The target is DNA polymerase III subunit epsilon.

Target sequence: MDPELLSLLVTRTMPFGKYQGRLIADLPGPYLAWFARKGFPPGELGRLLALMLELDHNGLSSLLTPLRQSAGKPSDKSQGKPAGKSAGKSVGKP

Starting nanobody, numbered sequentially rather than by an antibody scheme: DVQLVESGGGLVQPGGSLRLSCAASESISSRGLMAWYRQGPGEQRELVAVILSGGYILYADSVKGRFTISRDNAKNMVYLLMSNLRPEDTAVYYCNRGKNAPWGQGTQVTVSS

Backbone model:
């Protein structure tokens, strides 16, 4: 029972992998789906990834905007693509 | 296949209240995502409120503080309590299990000036 789990989506970052350092709420849907196929990590991270996948799969990510404001994150949509790292590099898998 | 049936719509004055109901036509797991959407005249369908599978609830900013979504798992029912209704809330309201699920016929809510 963790009533704050939603706010963690916009405050916690991915601790490893292709998108290390990116907010959980900003992870791409295909990356999240990969975890569903291979198994989510144990503990809080796995719960956050699963919750974020549910939001993304159902097109609900925009509902996190108020939580981003409460967490002090600007609503700047130019947070753009990560540093030129492209998911389109032909071998870029999580 | 599971169908969802919306009911409880009607004509109401500004400032009034209505409670919408969403019932499954067959036995379903009531622990999955359930959402209310609405579509006003000439507008695209928009999300209003959602209960996520973990029980977390989210609202569109336009209805936050005025609408309440709830679920009765024993009855396989989801409700939308609408308070302080405004003319711009006039729409057909739909409940749905997720973005790729079939849509029902909806229930009309009309808030007359």
């Amino acid at each position: 029972m963790d009533p704050e789990l939603l706010s963690l989506l916009v405050t916690r970052t991915m601790p490893f992998g292709k998108y290390q350092g990116r907010l959980i709420a900003d992870l791409p849907g295909p990356y999240l789906a990969w975890f569903a196929r291979k198994g989510f990590p144990p503990g809080e991270l796995g719960r956050l990834l699963a919750l974020m996948l549910e939001l993304d799969h159902n097109g609900l990510s925009s509902l996190l905007t108020p939580l981003r404001q409460s967490a002090g994150k600007p609503s700047d949509k130019s947070q753009g693509k990560p540093a030129g790292k492209s998911a389109g590099k032909s071998v870029g898998k999580p | 296949d599971v169908q969802l049936v919306e009911s409880g719509g009607g004509l109401v004055q500004p400032g009034g209240s209505l409670r919408l109901s969403c019932a499954a036509s067959e036995s379903i797991s009531s622990r999955g995502l359930m959402a209310w959407y609405r579509q006003g005249p000439g507008e695209q369908r928009e999300l209003v409120a959602v209960i996520l599978s973990g029980g977390y609830i989210l609202y569109a900013d336009s209805v936050k503080g005025r609408f309440t979504i709830s679920r009765d798992n024993a009855k396989n029912m989801v409700y939308l309590l609408m308070s302080n209704l405004r003319p711009e809330d006039t729409a057909v309201y739909y409940c749905n299990r997720g973005k790729n699920a079939p849509w029902g016929q909806g229930t009309q809510v009309t808030v007359s000036s």

All structures and rankings here are computed predictions of binding, and none has been measured.

The first variant combines L52A in CDR2 with K99R in CDR3 and ranks worse than the starting design. Binder L52 lies against target E54 and L55, while K99 rests on target N58 and hydrogen-bonds to the backbone of H57. The variant cannot be placed reliably, so its contacts are unknown. Alanine plausibly gives up useful hydrophobic surface, though arginine may share the blame. The starting design remains the parent sequence.

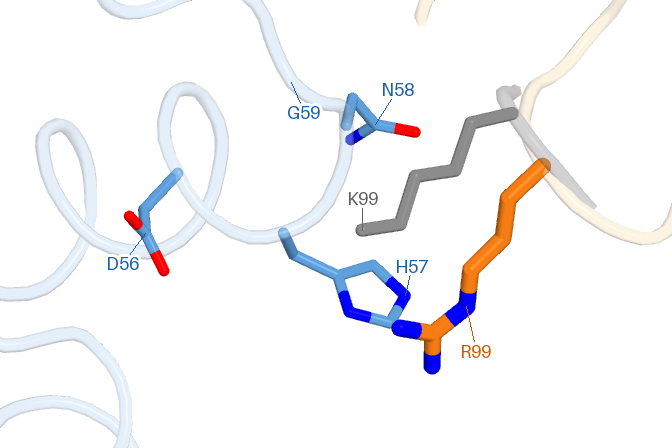
K99R, overlaid on the earlier design's pose near target H57 and N58, with the old side chain gray, the new one orange and target residues blue. Each close-up shows one of several predicted models, with close polar atoms joined by dashes; some don't hold up in repeat predictions, and the text doesn't count them.

With L33Y in CDR1 and L52F in CDR2, the design ranks better. Y33 keeps the leucine's contacts with target E54 and N58 and extends to L60, while F52 adds target L51 and L60 to E54 and L55. Binder L47 and V50 lose touch with target L60, and binder L58 with target L63, but the larger rings appear to compensate by covering more of the leucine-rich surface. Both substitutions enter the parent sequence.

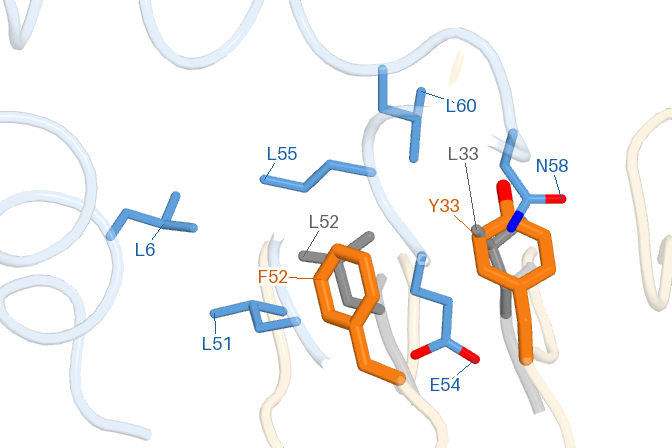
L52F and L33Y beside target L51, E54, L55, N58 and L60.

Y56V and L58V, both in CDR2, give a variant that ranks better and becomes the parent sequence. Although smaller, each valine reaches further across the target: position 56 goes from target L5 alone to L5 and L51, and position 58 from target L6 to L6 and L63. Compact, branched side chains may let this stretch settle closer to the helical leucines.

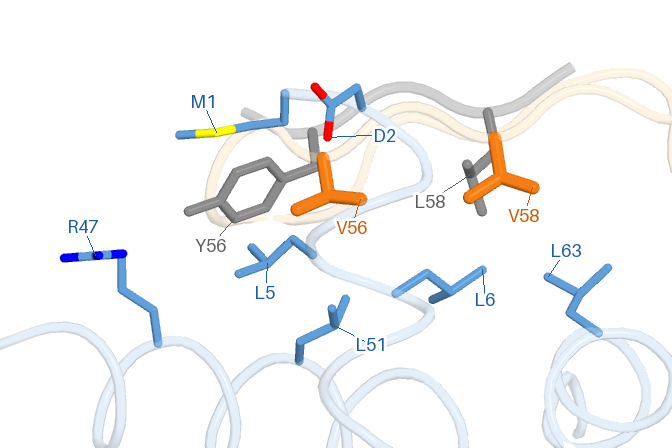
Y56V and L58V with target L5, L6, L51 and L63.

The CDR2 pair I57T and V58L ranks far worse and is dropped. In the parent sequence, I57 only grazes target M1, whereas V58 sits against target L6 and L63. No dependable binding mode emerges for the variant. Leucine at 58 was tolerated earlier, so it may fit poorly only in its new surroundings, or threonine may unsettle the strand.

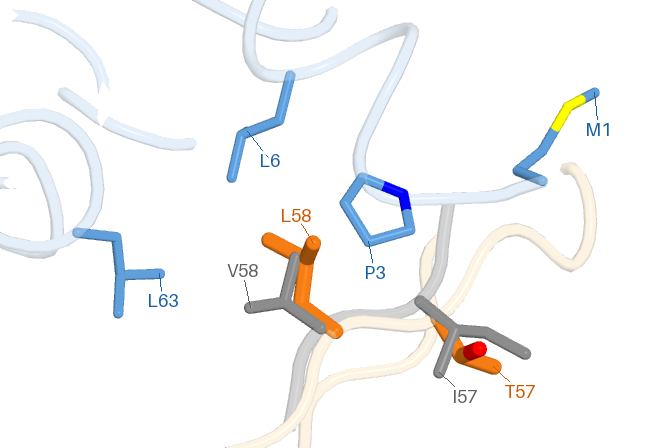
V58L and I57T, overlaid on the earlier design's pose near target M1, L6 and L63.

A variant carrying V56L and I57N in CDR2 ranks worse. Binder L56 keeps the valine's contact with target L51 but trades L5 for L6, and binder N57 loses the isoleucine's faint touch on target M1. These small shifts do not clearly explain the decline. The parent sequence keeps V56 and I57.

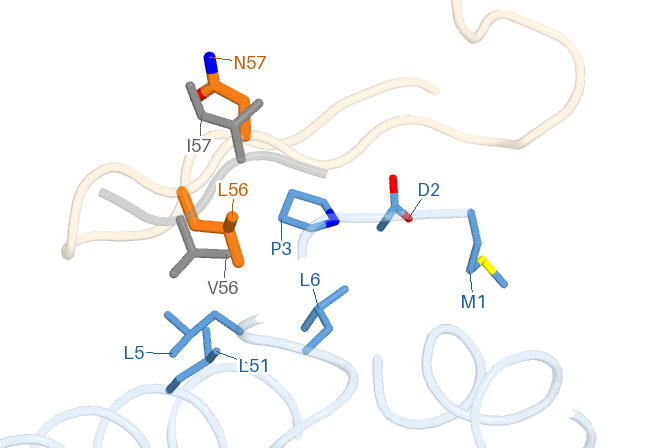
V56L and I57N near target M1, L5, L6 and L51.

Together, R31H in CDR1 and S53K and G54F in CDR2 rank better. Position 31 stays off the target with either residue. K53 gives up the serine's side-chain hydrogen bond to target E54, keeps the backbone one, and lies along A50 and E54, bringing a positive charge near the acid. Where glycine made no lasting contact, F54 covers target R47, A50 and L51. Binder F52 also gains target L63, and V56 gains L6. The added surface is a likely benefit, but no substitution is tested alone, and all three join the parent sequence.

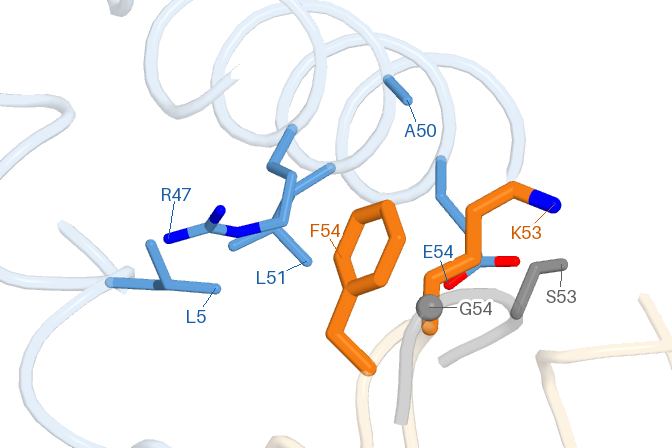
S53K and G54F against target R47, A50, L51 and E54.

Y33F in CDR1 with F54W in CDR2 ranks far worse, leaving the parent sequence unchanged. Binder Y33 spans target E54, N58 and L60, and binder F54 covers target R47, A50 and L51, but the variant has no trustworthy placement. Both positions stay aromatic, so a ring alone is evidently insufficient. The missing hydroxyl, the bulkier indole or both could be responsible.

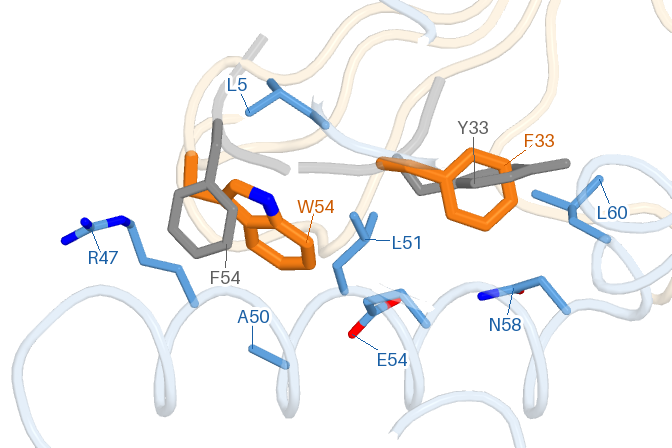
F54W and Y33F near target R47, A50, L51, E54, N58 and L60.

When F52G and K53R are made in CDR2, the design ranks far worse and its position on the target becomes uncertain. Glycine removes the ring that bridges target L51, E54, L55, L60 and L63, and also makes the loop more flexible. That seems a larger disruption than arginine, which preserves the charge of K53 beside target A50 and E54, although the effects are not separated. Neither is kept.

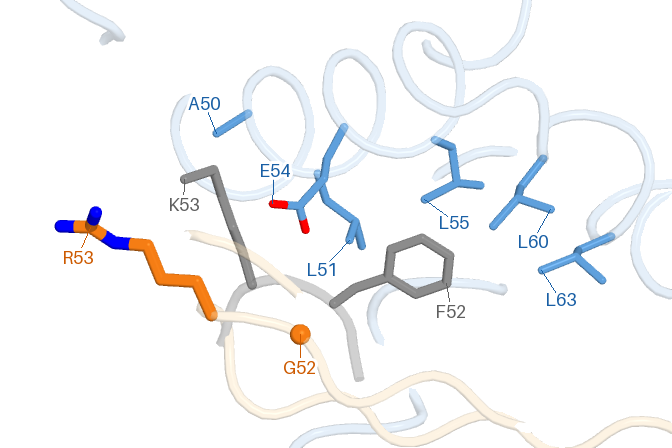
F52G and K53R, overlaid on the earlier design's pose near target A50, L51, E54, L55 and L60.

The variant with F52E and V58I, both in CDR2, ranks far worse and is set aside. It yields no reliable complex. In the parent arrangement, glutamate at 52 would put a negative charge among target L51, L55, L60 and L63 and next to the acidic E54, a probable double penalty. Isoleucine is a milder change to the valine touching target L63.

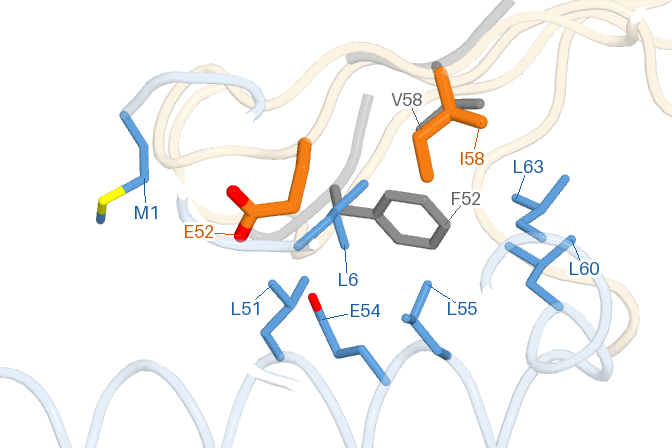
F52E and V58I near target L51, E54, L55, L60 and L63.

Combining Y33L in CDR1 with F52L and F54E in CDR2 gives a design that ranks far worse, with no well-defined placement. Leucines return to positions 33 and 52, removing the rings that reach target L60. Glutamate at binder position 54 could in principle pair with target R47, but it is a poor substitute for phenylalanine over nonpolar A50 and L51. The parent sequence stands.

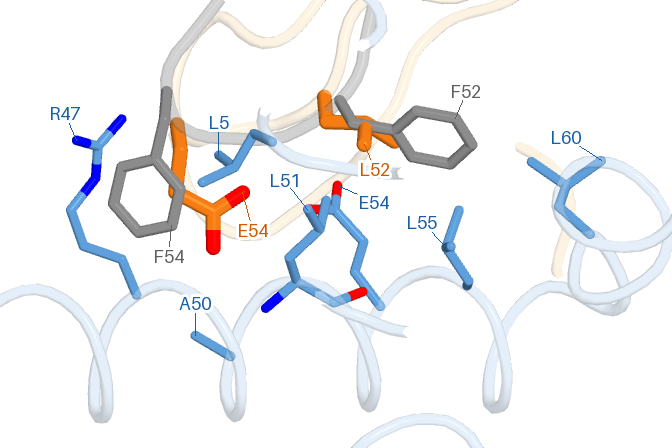
F52L and F54E near target R47, A50, L51, E54 and L55.

G32R and Y33H in CDR1, together with I57F in CDR2, rank far worse. R32 only brushes target E54, as glycine did. H33 retains the tyrosine's contacts with target E54, N58 and L60 and adds backbone and side-chain hydrogen bonds to E54, while F57 newly meets target M1. However, binder K53 loses its contacts with target A50 and E54, including its backbone hydrogen bond. The new bonds apparently do not make up for that loss, and the variant is discarded.

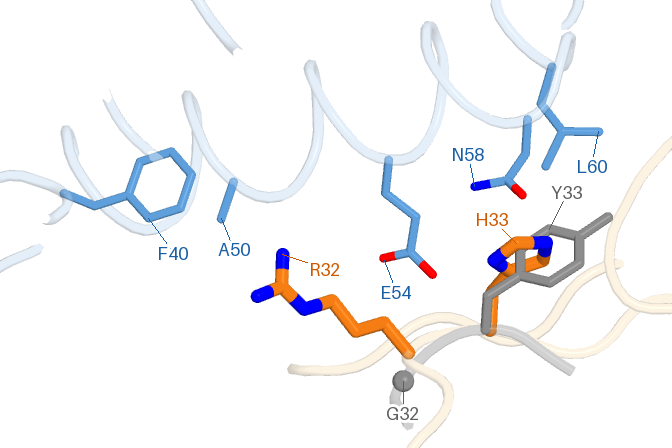
Y33H and G32R near target A50, E54, N58 and L60.

Y33D in CDR1 paired with F54P in CDR2 also ranks far worse and is not carried forward. The model cannot settle on a complex. Aspartate would replace the ring over target N58 and L60 with a short acid close to target E54. Proline would withdraw the ring from target R47, A50 and L51 and constrain a turn that originally held glycine.

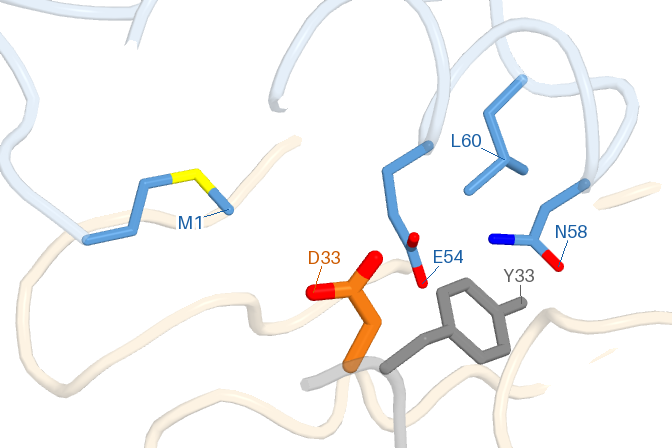
Y33D near target E54, N58 and L60.

With Y33R in CDR1 and F54I in CDR2, the ranking is far worse and the binding mode is unresolved. Arginine might seem suited to target E54, but tyrosine also covers N58 and L60, which a flexible, charged chain may do poorly. Isoleucine stays hydrophobic yet lacks the flat face that phenylalanine offers target R47, A50 and L51. Both aromatics stay in the parent sequence.

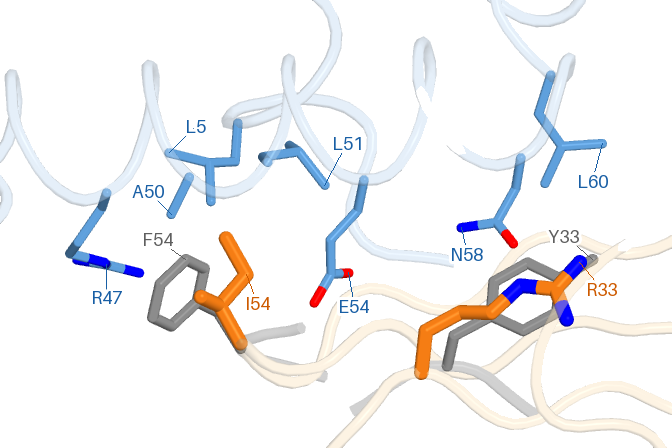
F54I and Y33R near target R47, A50, L51, E54, N58 and L60.

A variant with G32E in CDR1 and K99H in CDR3 ranks far worse and cannot be positioned with confidence. Binder G32 lies just within reach of target E54, so glutamate there could bring like charges together. K99 leans on target N58 and makes a backbone hydrogen bond with it, an arrangement that the shorter, stiffer histidine may not support. Neither substitution is retained.

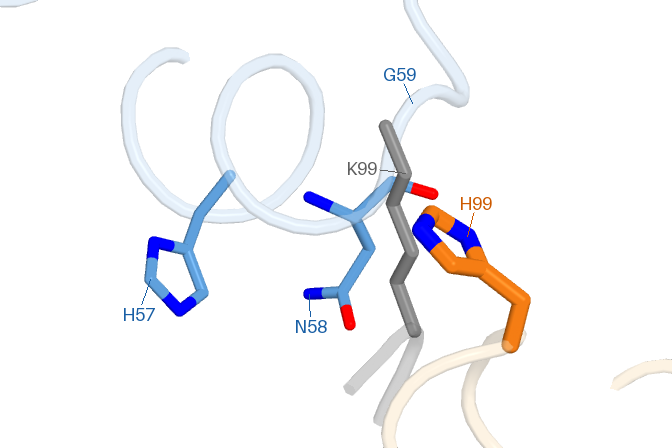
K99H near target H57, N58 and G59.

Y33F in CDR1, this time with G55Y and V56T in CDR2, ranks far worse and gives no credible placement. Binder G55 skims target M1 and D2, where tyrosine may find little room, and threonine puts a hydroxyl where V56 meets target L5, L6 and L51. Y33F has now appeared in two declining variants, but always with other plausible causes. The parent sequence is unchanged.

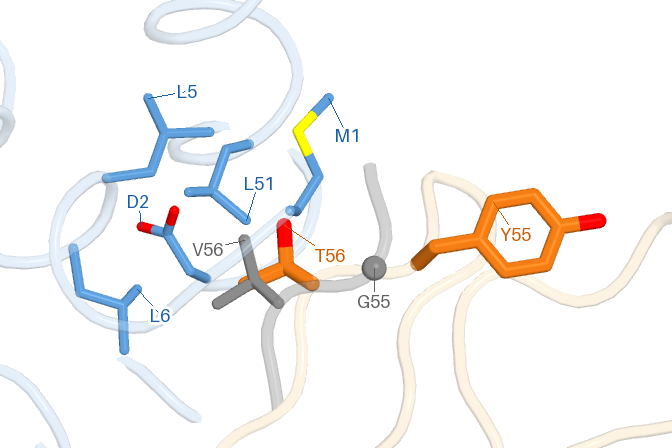
V56T and G55Y near target M1, D2, L5, L6 and L51.

The combination of Y33L in CDR1 and F52Y in CDR2 ranks far worse and is dropped. Its contacts cannot be read reliably. Leucine at 33 did not reach target L60 in the starting design, and tyrosine at 52 would bring a hydroxyl among target L51, L55, L60 and L63, where it may lack a hydrogen-bond partner.

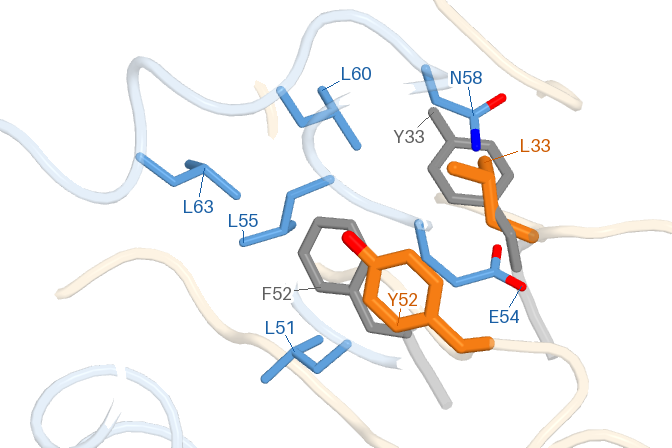
F52Y and Y33L near target L51, E54, L55, N58, L60 and L63.

G32S in CDR1 with F52L in CDR2 ranks better, and both enter the parent sequence. Serine turns the glycine's marginal contact with target E54 into a hydrogen bond. L52 keeps target L51, E54 and L55 but relinquishes L60 and L63, while binder V50 regains target L60. The new bond and this repacking may offset the smaller side chain. Since F52L also appeared in the variant with Y33L and F54E, that earlier decline probably owes more to its companions.

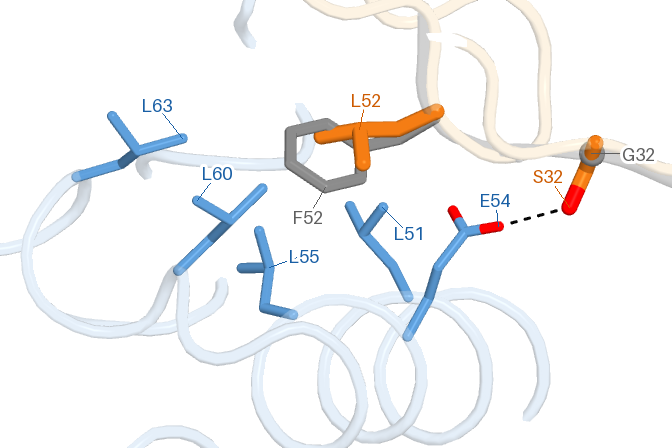
F52L and G32S with target L51, E54, L55, L60 and L63.

Making Y33V in CDR1 and G98R in CDR3 leaves the design ranking far worse. V33 still touches target E54 and N58 but falls short of L60, and R98 is as peripheral to target N58 as glycine was. Binder V50 also loses target L60, and the hydrogen bonds from S32 to target E54 and from K99 to target N58 disappear. The spread of these losses suggests that Y33 helps seat its neighbors, though R98 could be disturbing them. The parent sequence is retained.

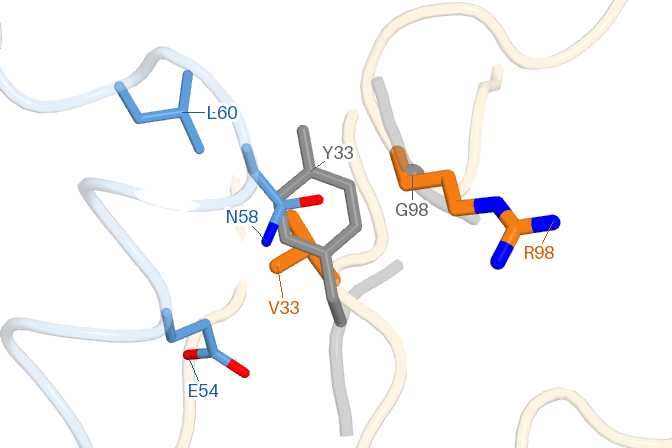
Y33V and G98R near target E54, N58 and L60.

S32G and Y33K in CDR1, combined with L52R in CDR2, rank far worse, and no convincing complex is found. Glycine removes the hydroxyl that bonds to target E54, lysine replaces the ring over target N58 and L60, and arginine brings charge against target L51 and L55. Any attraction to target E54 seems too small to repay these changes, and none is kept.

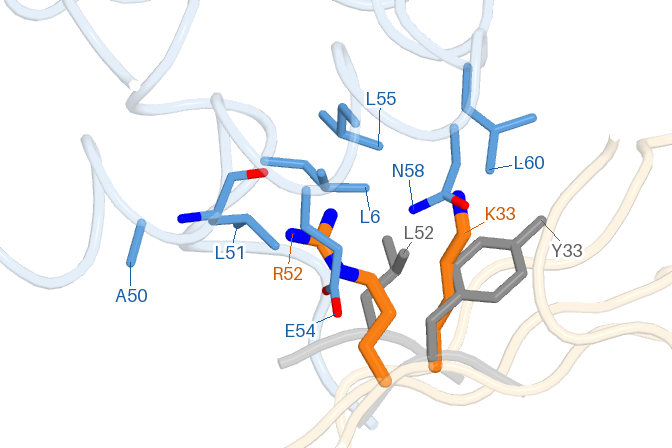
Y33K and L52R, overlaid on the earlier design's pose near target L51, E54, L55, N58 and L60.

The best design overall is the variant made with G32S and F52L. It ranks far better than the start, with a moderately confident predicted interface. It carries R31H, G32S, L33Y, S53K, G54F, Y56V and L58V, with position 52 back at its original leucine.

Final sequence: DVQLVESGGGLVQPGGSLRLSCAASESISSHSYMAWYRQGPGEQRELVAVILKFGVIVYADSVKGRFTISRDNAKNMVYLLMSNLRPEDTAVYYCNRGKNAPWGQGTQVTVSS

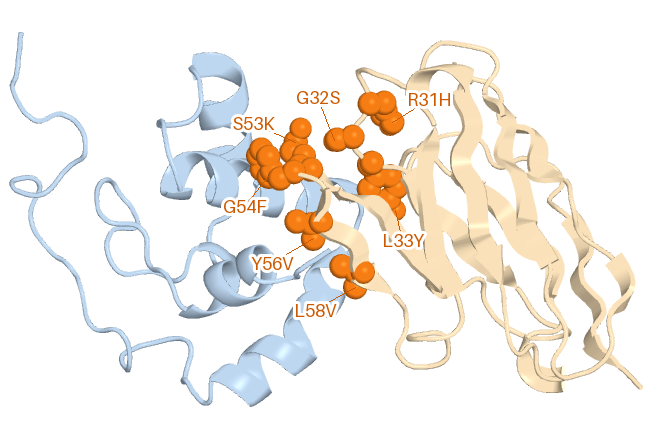
The whole final complex, with the target pale blue, the binder pale orange and side chains that differ from the start shown as orange spheres.

The predictions favor a binder that covers the target's helical leucines with closely fitted nonpolar side chains. Position 52 suits leucine or phenylalanine against target L51 and L55. Phenylalanine is preferred at 54, where it finally rests on target L5, R47 and A50. Compact valines suit position 56, against target L5 and L6, and position 58, against L63, with binder L47 and V50 adding cover on target L63 and L60 respectively. Tyrosine at 33 bridges target E54, N58 and L60, and every variant that replaces it ranks far worse.

On the polar side, the favored arrangement surrounds target E54 with a small hydrogen-bond donor at binder position 32 and the backbone and lysine side chain at 53, while binder K99 holds target N58. The predictions argue against charged, polar or very small residues at 52, acids near target E54, replacing F54 or I57, and bulk at G55 or G98. Every substitution was tested alongside others, so these preferences are inferences from combinations and are strongest where they recur, at binder positions 33, 52 and 54.